Interviewer: The target is a KTSC domain-containing protein from Nitrosomonadales: MKVKHEVISKHLLNMIPGCKVRLKRDFNESAMIFYVEISGIIKEFKISDQYLQDYTTTELFDFIKQKEVIQNSYNHRKIKISTREGYPSVSYM

The starting nanobody, numbered sequentially, is: QLQLVESGGGLVQAGGSMRLSCAASRNVKIIFMGWHRQAPGKQRELVAKIGTDGANYADSVKGRFTISRDNTKNTVYLQMNSLKVEDTAVYYCAALLEDEPDLYWGQGTQVTVSS

Modelled complex:
Amino acid sequence: MKVKHEVISKHLLNMIPGCKVRLKRDFNESAMIFYVEISGIIKEFKISDQYLQDYTTTELFDFIKQKEVIQNSYNHRKIKISTREGYPSVSYM
Amino acid sequence: QLQLVESGGGLVQAGGSMRLSCAASRNVKIIFMGWHRQAPGKQRELVAKIGTDGANYADSVKGRFTISRDNTKNTVYLQMNSLKVEDTAVYYCAALLEDEPDLYWGQGTQVTVSS
């Protein structure tokens, strides 16, 4: 799990140049929160533990691309990636 | 408006084989396609799904069922071998699209396995 979190953090840094990434465990939802800071704005990129059990980091990055998650997050502070009915799911808040 | 059209269900004897098909009504970009089933009095369960990185199966069907996909036709198939009475259910096709947040579902097709 820690190796996956490191790979994910590096990928976020590549997709969002100039950002800073900090991690925090969400015990209530069994998830990891990636706080992504760019230009003083902090976005929460939350990925459920169940998602990371079911999918590789390559599958995650493909899903992010296919769903245009970075582009669709422009007006949102919170992004959540999880599983729904056995499939990947993304939501914005 | 997308519709998923299932075909291939029916009655089969235990130990037999059956192939289900599901086609999307429009040419759309689909991330995953899959099959779920719901037996009387039970919750709907994932049977198999297929995406760009391969297929996944429920433990109860591994080695007996094979999911495959024709990406050029947006069609998914479920080959069911060594069928058991316990496989009796309504089988539903599902698709996760690139451009939509929710899953699309077919109307379902009955599979009945007799002893």

Designer: Every structure, gain, loss and neutral effect here is a computational estimate rather than a measurement.

Interviewer: What do the binder mutations G51Y and P101D do?

Designer: Predicted affinity decreases sharply. Gly51 in CDR2 has no steady contact, and Pro101 in CDR3 only grazes target Lys67. The variant cannot be reliably placed, and those sparse contacts don't explain why.

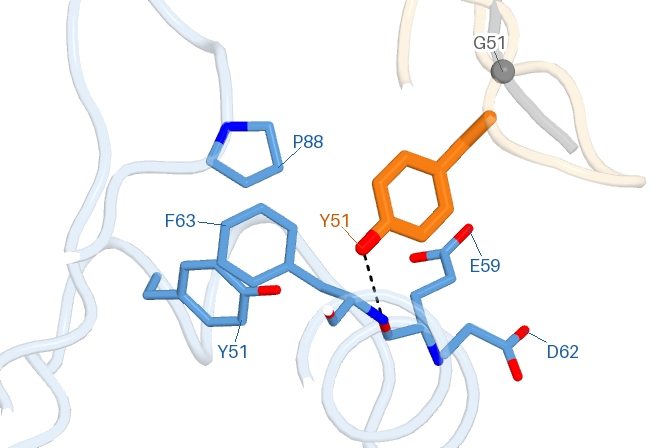
G51Y near target Glu59, Asp62 and Phe63, with the old side chain gray, the new orange and target residues blue. Each close-up shows one of several predicted models, with close polar atoms joined by dashes; some don't hold up in repeat predictions, and the text doesn't count them.

Interviewer: And K49E, P101D and L103W?

Designer: That ranks far lower, with no dependable binding mode. Binder Lys49 hydrogen-bonds to target Tyr55 and the Gly86 backbone, while binder Leu103 rests against target Glu85 and Tyr87. Glutamate cannot replace lysine as a donor, which may contribute.

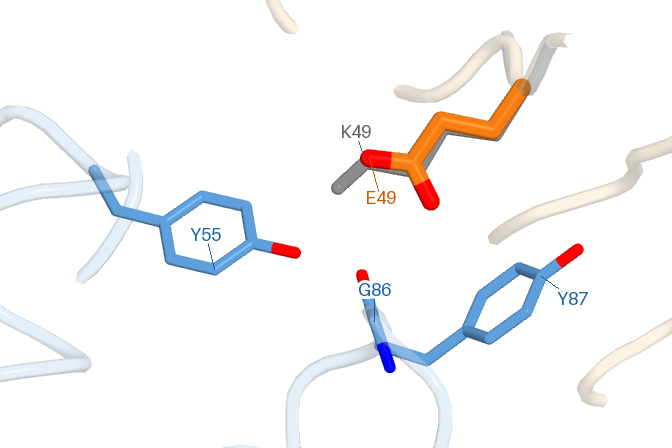
K49E overlaid on the earlier pose, beside target Tyr55, Gly86 and Tyr87.

Interviewer: What about G51Y with N56R?

Designer: It is a much poorer predicted binder. Its placement is uncertain, and neither original CDR2 residue has a steady contact to explain the loss.

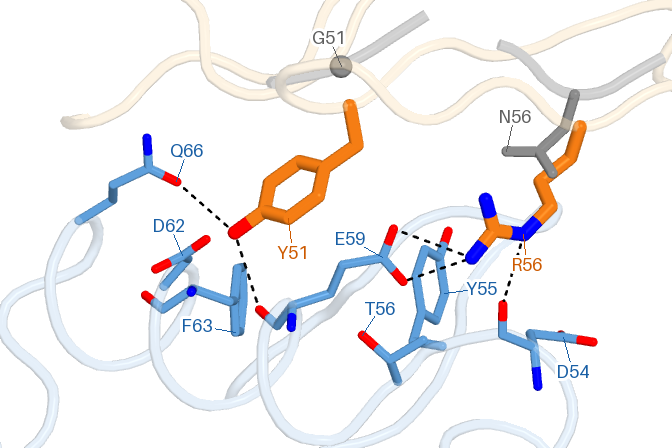
G51Y and N56R near target Asp54, Tyr55 and Glu59.

Interviewer: I31Q, E98H and L103Y?

Designer: They are computed to be strongly unfavorable, leaving no trustworthy pose. Ile31 in CDR1 lies against target Gln66 and Lys67, which binder Glu98 only brushes. More polar groups at 31 and 103 may disturb nonpolar packing.

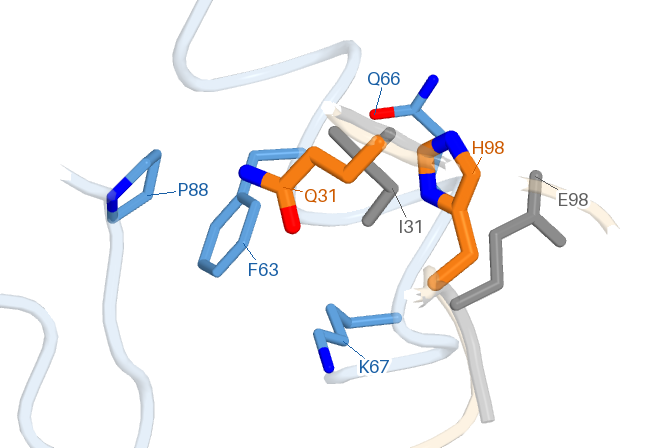
I31Q and E98H overlaid on the earlier pose, beside target Gln66 and Lys67.

Interviewer: How do F32I and L103I fare?

Designer: They rank far lower. Ile32 in CDR1 keeps phenylalanine's contacts with target Tyr55, Tyr87 and Pro88, but binder Ile103 loses target Glu85. Binder Leu46, Lys49 and Leu96 all lose target Tyr87, suggesting a looser fit around that ring.

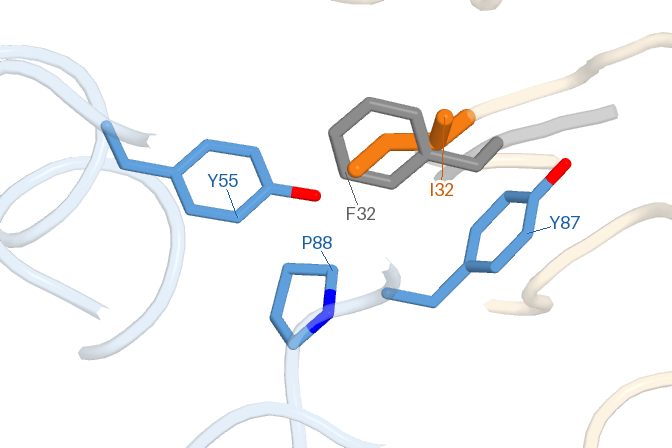
F32I beside target Tyr55, Tyr87 and Pro88.

Interviewer: I31L, L96Y and E98D?

Designer: Predicted affinity decreases steeply, and no clear pose emerges. Leu96 in CDR3 sits against target Tyr87 and Pro88, where tyrosine may be too bulky, though the other mutations could also matter.

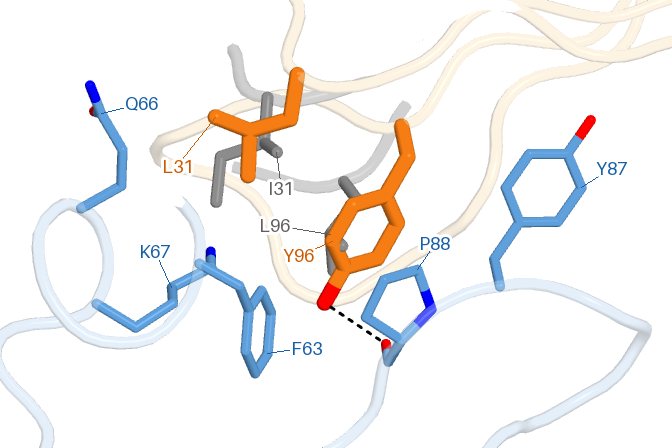
L96Y and I31L near target Lys67, Tyr87 and Pro88.

Interviewer: What of F32T, T52F and E98S?

Designer: They are predicted to destabilize the complex greatly, leaving its geometry unresolved. Binder Thr52 and Glu98 scarcely reach the target, whereas small, polar threonine at 32 might give up phenylalanine's packing.

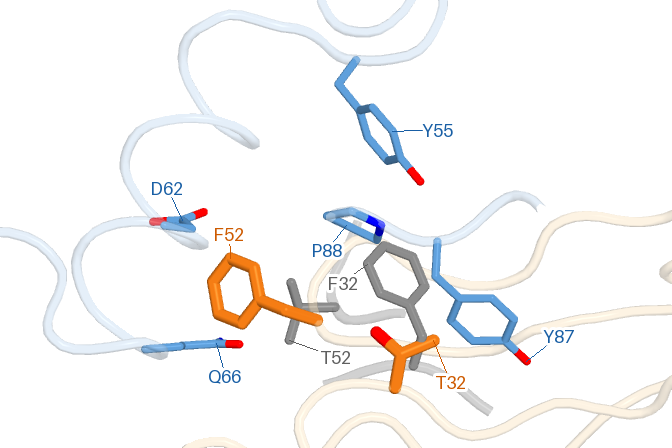
F32T and T52F near target Tyr55, Gln66 and Tyr87.

Interviewer: P101G with L103I?

Designer: This ranks far lower, without a reliable pose. Glycine may loosen CDR3 while isoleucine reshapes its contact with target Glu85 and Tyr87.

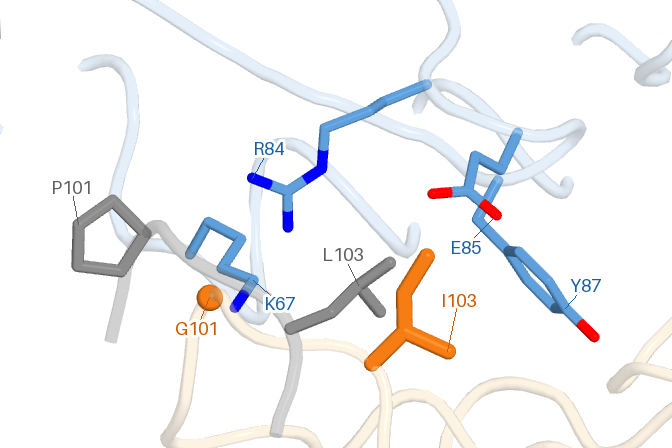
L103I and P101G near target Lys67, Glu85 and Tyr87.

Interviewer: And F32V with P101D?

Designer: It is a poorer predicted binder, so the starting design remains the current lead. Binder Asp101 gains a salt bridge to target Lys67, but the smaller Val32 loses target Tyr55, and packing around target Tyr87 thins. New polar contacts apparently cannot compensate.

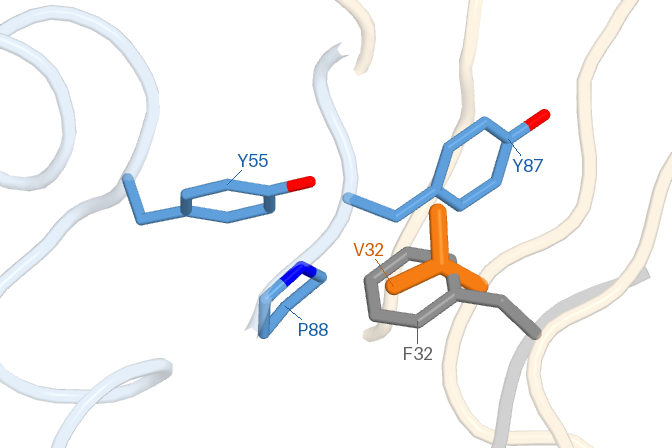
F32V beside target Tyr55, Tyr87 and Pro88.

Interviewer: What happens with G54N and N56R?

Designer: Predicted affinity increases, and this becomes the current lead. Both CDR2 positions start without steady contacts. Now binder Asn54 hydrogen-bonds to target Glu59, while Arg56 forms a salt bridge with that glutamate and a hydrogen bond to the target's Asp54 backbone. Binder Asp53 also stops sitting near target Glu59 and Asp62. This acidic patch probably welcomes both the added donors and the reduced repulsion.

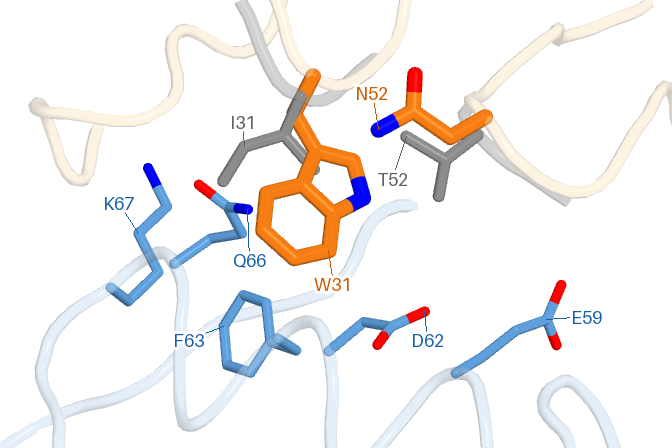
I31W and T52N near target Phe63, Gln66 and Lys67.

Interviewer: Stepping back to the variant just before that one, how do I31W and T52N compare with the starting design?

Designer: They are computed to be highly unfavorable and are not carried forward. No credible pose remains. Tryptophan may be too large for binder Ile31's place against target Gln66 and Lys67, though its effect isn't isolated. The current lead carries only G54N and N56R.

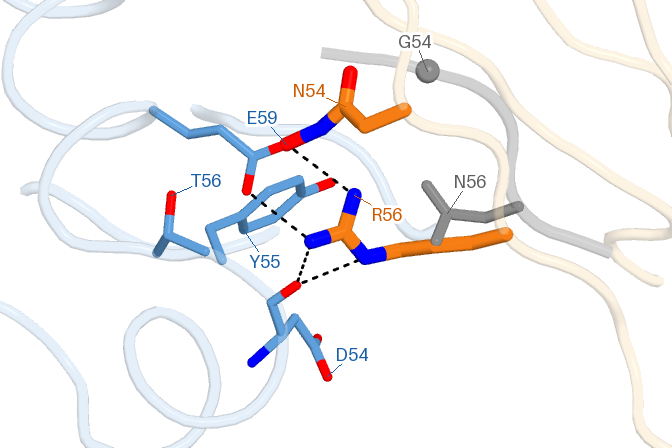
N56R and G54N beside target Asp54, Tyr55 and Glu59.

Interviewer: On the current lead, what do E100S and D102E do?

Designer: Predicted affinity is about unchanged, so neither is kept. Binder Ser100 preserves the hydrogen bond to target Lys67, which uses the binder's backbone. Glu102 loses aspartate's salt bridge to target Arg84, suggesting that bridge is dispensable here.

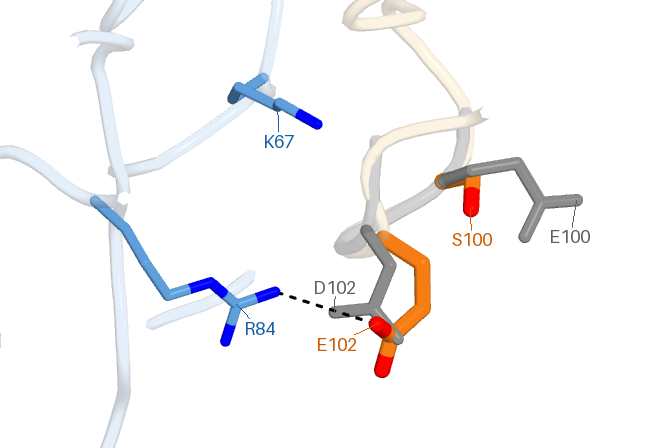
E100S and D102E beside target Lys67 and Arg84.

Interviewer: L96D, L97I and L103V?

Designer: The variant ranks far lower and has no settled pose. Binder Leu96 touches target Pro88, Leu97's backbone bonds to target Lys67, and Leu103 meets target Glu85 and Tyr87. Adding charge and trimming this hydrophobic surface plausibly undermines it.

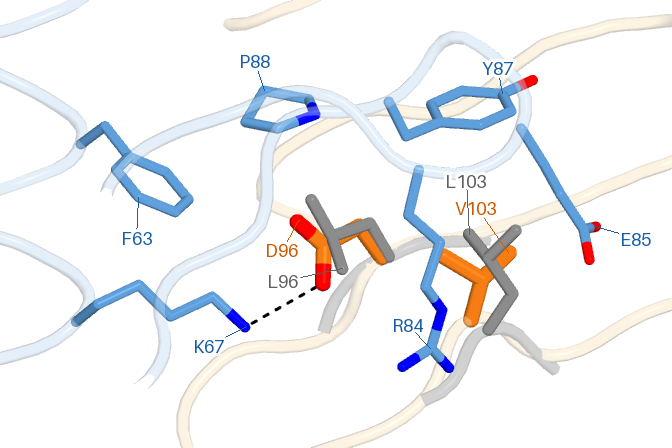
L96D and L103V near target Glu85, Tyr87 and Pro88.

Interviewer: How about F32I with G51Y?

Designer: The pair is predicted to stabilize the complex and joins the current lead. Binder Ile32 retains target Tyr55, Tyr87 and Pro88. Unlike glycine, binder Tyr51 lies against target Tyr55 and Glu59, hydrogen-bonding to the target's Gln66 and the backbones of Glu59 and Phe63. Each mutation appears earlier in much poorer variants. Perhaps the smaller residue at 32 makes room for tyrosine, though the altered CDR2 may also help.

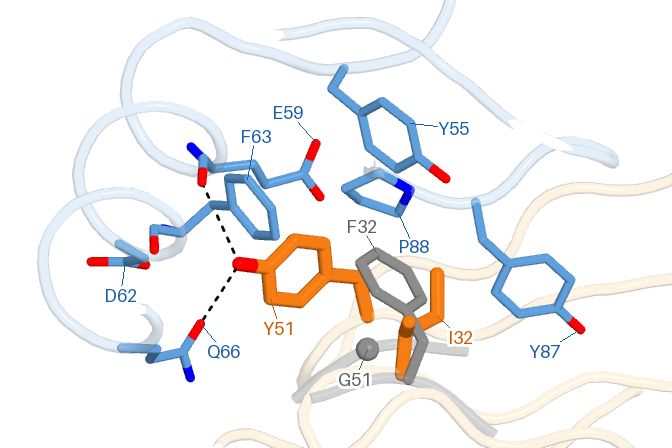
F32I and G51Y beside target Tyr55, Glu59, Phe63 and Tyr87.

Interviewer: R56H and E98A?

Designer: Predicted affinity decreases. Binder His56 only skims target Asp54 and Glu59, losing arginine's hydrogen bond and salt bridge, probably for lack of reach and charge. Binder Ala98 also gives up packing against target Gln66 and a backbone bond to target Lys67.

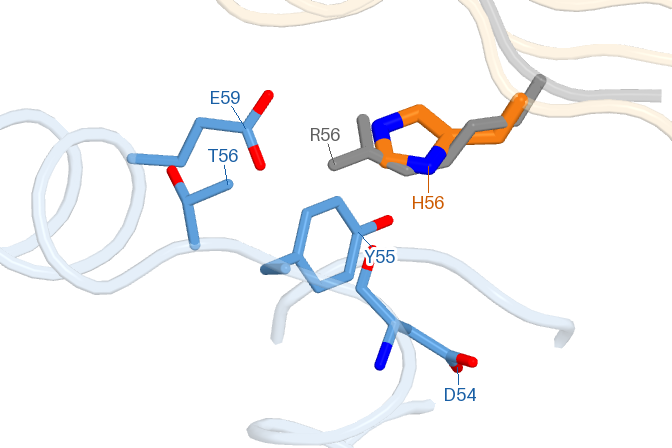
R56H beside target Asp54 and Glu59.

Interviewer: And I31R with R56K?

Designer: That is a far poorer predicted binder. Binder Arg31 loses isoleucine's contact with target Phe63 and brings positive charge near target Lys67, a likely repulsion. Binder Lys56 touches target Asp54 but lacks the bridge to target Glu59, despite keeping the charge.

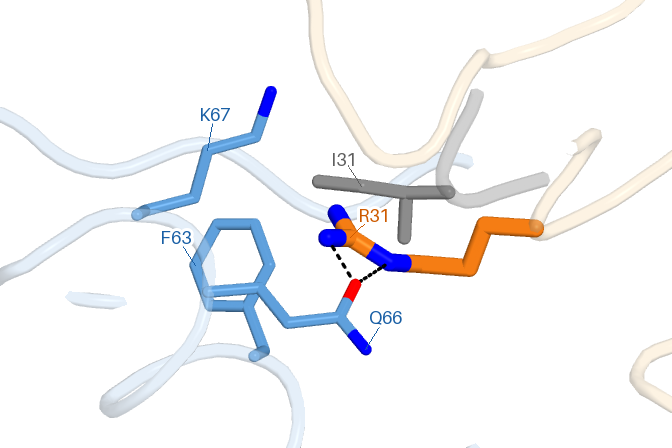
I31R beside target Phe63, Gln66 and Lys67.

Interviewer: What about E98A, E100S and L103I?

Designer: This ranks higher and becomes the current lead. Binder Ile103 reaches target Arg84, Glu85 and Tyr87, where leucine by now meets only Tyr87. Ser100 keeps its backbone bond, while Ala98 sheds contacts. Binder Lys49 gains a salt bridge to target Asp54, and binder Tyr51 trades target Gln66 for Asp62. No single mutation earns the credit, and the earlier losses with L103I suggest that context matters.

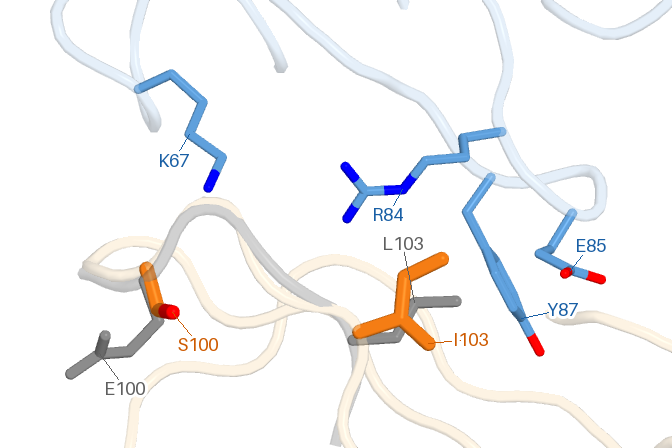
L103I and E100S beside target Lys67, Arg84, Glu85 and Tyr87.

Interviewer: I32V and I103V?

Designer: They are computed to be unfavorable. Binder Val32 loses target Tyr55, and Val103 loses target Arg84 and Glu85. Binder Asp102 regains its bridge to target Arg84, but that seemingly cannot offset the shorter side chains.

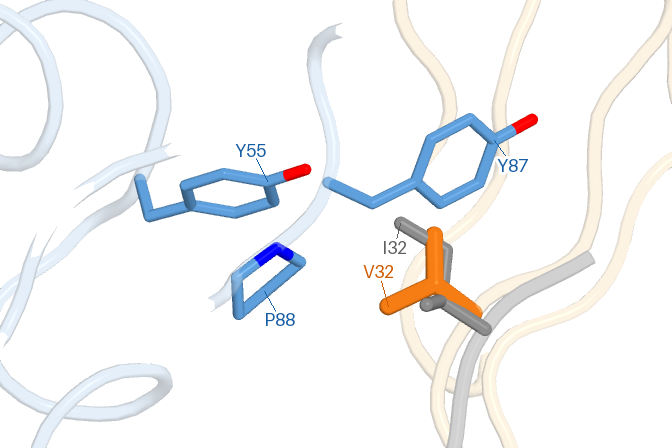
I32V beside target Tyr55, Tyr87 and Pro88.

Interviewer: I31Y with L96Q?

Designer: Predicted affinity decreases greatly, with no convincing pose. Tyrosine may crowd target Phe63, Gln66 and Lys67, and polar glutamine may suit target Pro88 less than leucine does.

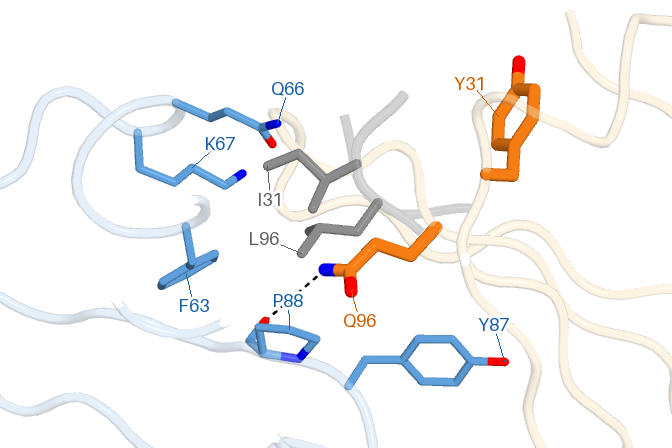
L96Q and I31Y near target Phe63, Lys67 and Pro88.

Interviewer: Which design ranks highest overall?

Designer: The one carrying F32I, G51Y, G54N, N56R, E98A, E100S and L103I, a far better predicted binder than the start, with a confidently modelled interface: QLQLVESGGGLVQAGGSMRLSCAASRNVKIIIMGWHRQAPGKQRELVAKIYTDNARYADSVKGRFTISRDNTKNTVYLQMNSLKVEDTAVYYCAALLADSPDIYWGQGTQVTVSS

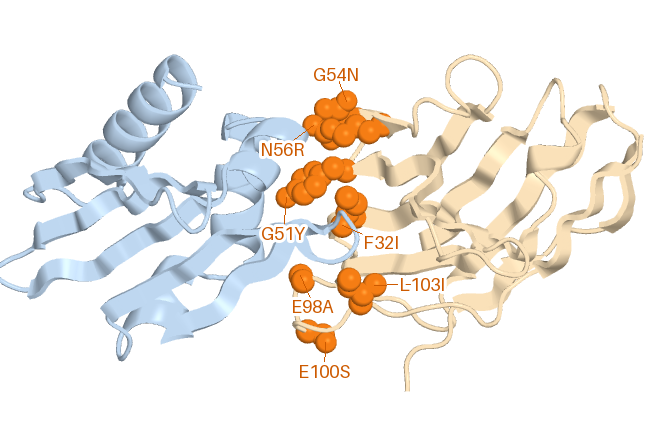
The final complex, with the target pale blue, the binder pale orange and side chains differing from the start as orange spheres.

Interviewer: What does this target want from a binder?

Designer: The predictions favor medium-sized hydrophobic side chains: Ile31 against target Phe63, Gln66 and Lys67, and Ile32, Leu96 and Ile103 around target Tyr87 and Pro88. Framework His36 hydrogen-bonds to that tyrosine, and the CDR3 backbone holds target Lys67. Facing the target's acidic Asp54, Glu59 and Asp62, they favor donors and positive charge from binder Lys49, Asn54 and Arg56, plus Tyr51 when paired with Ile32.

They disfavor variants with valine at 32 or 103, aromatic or polar replacements at 31 or 96, an acid at 49, or substitutes for Arg56. Since every mutation comes with others, these preferences apply most safely to combinations.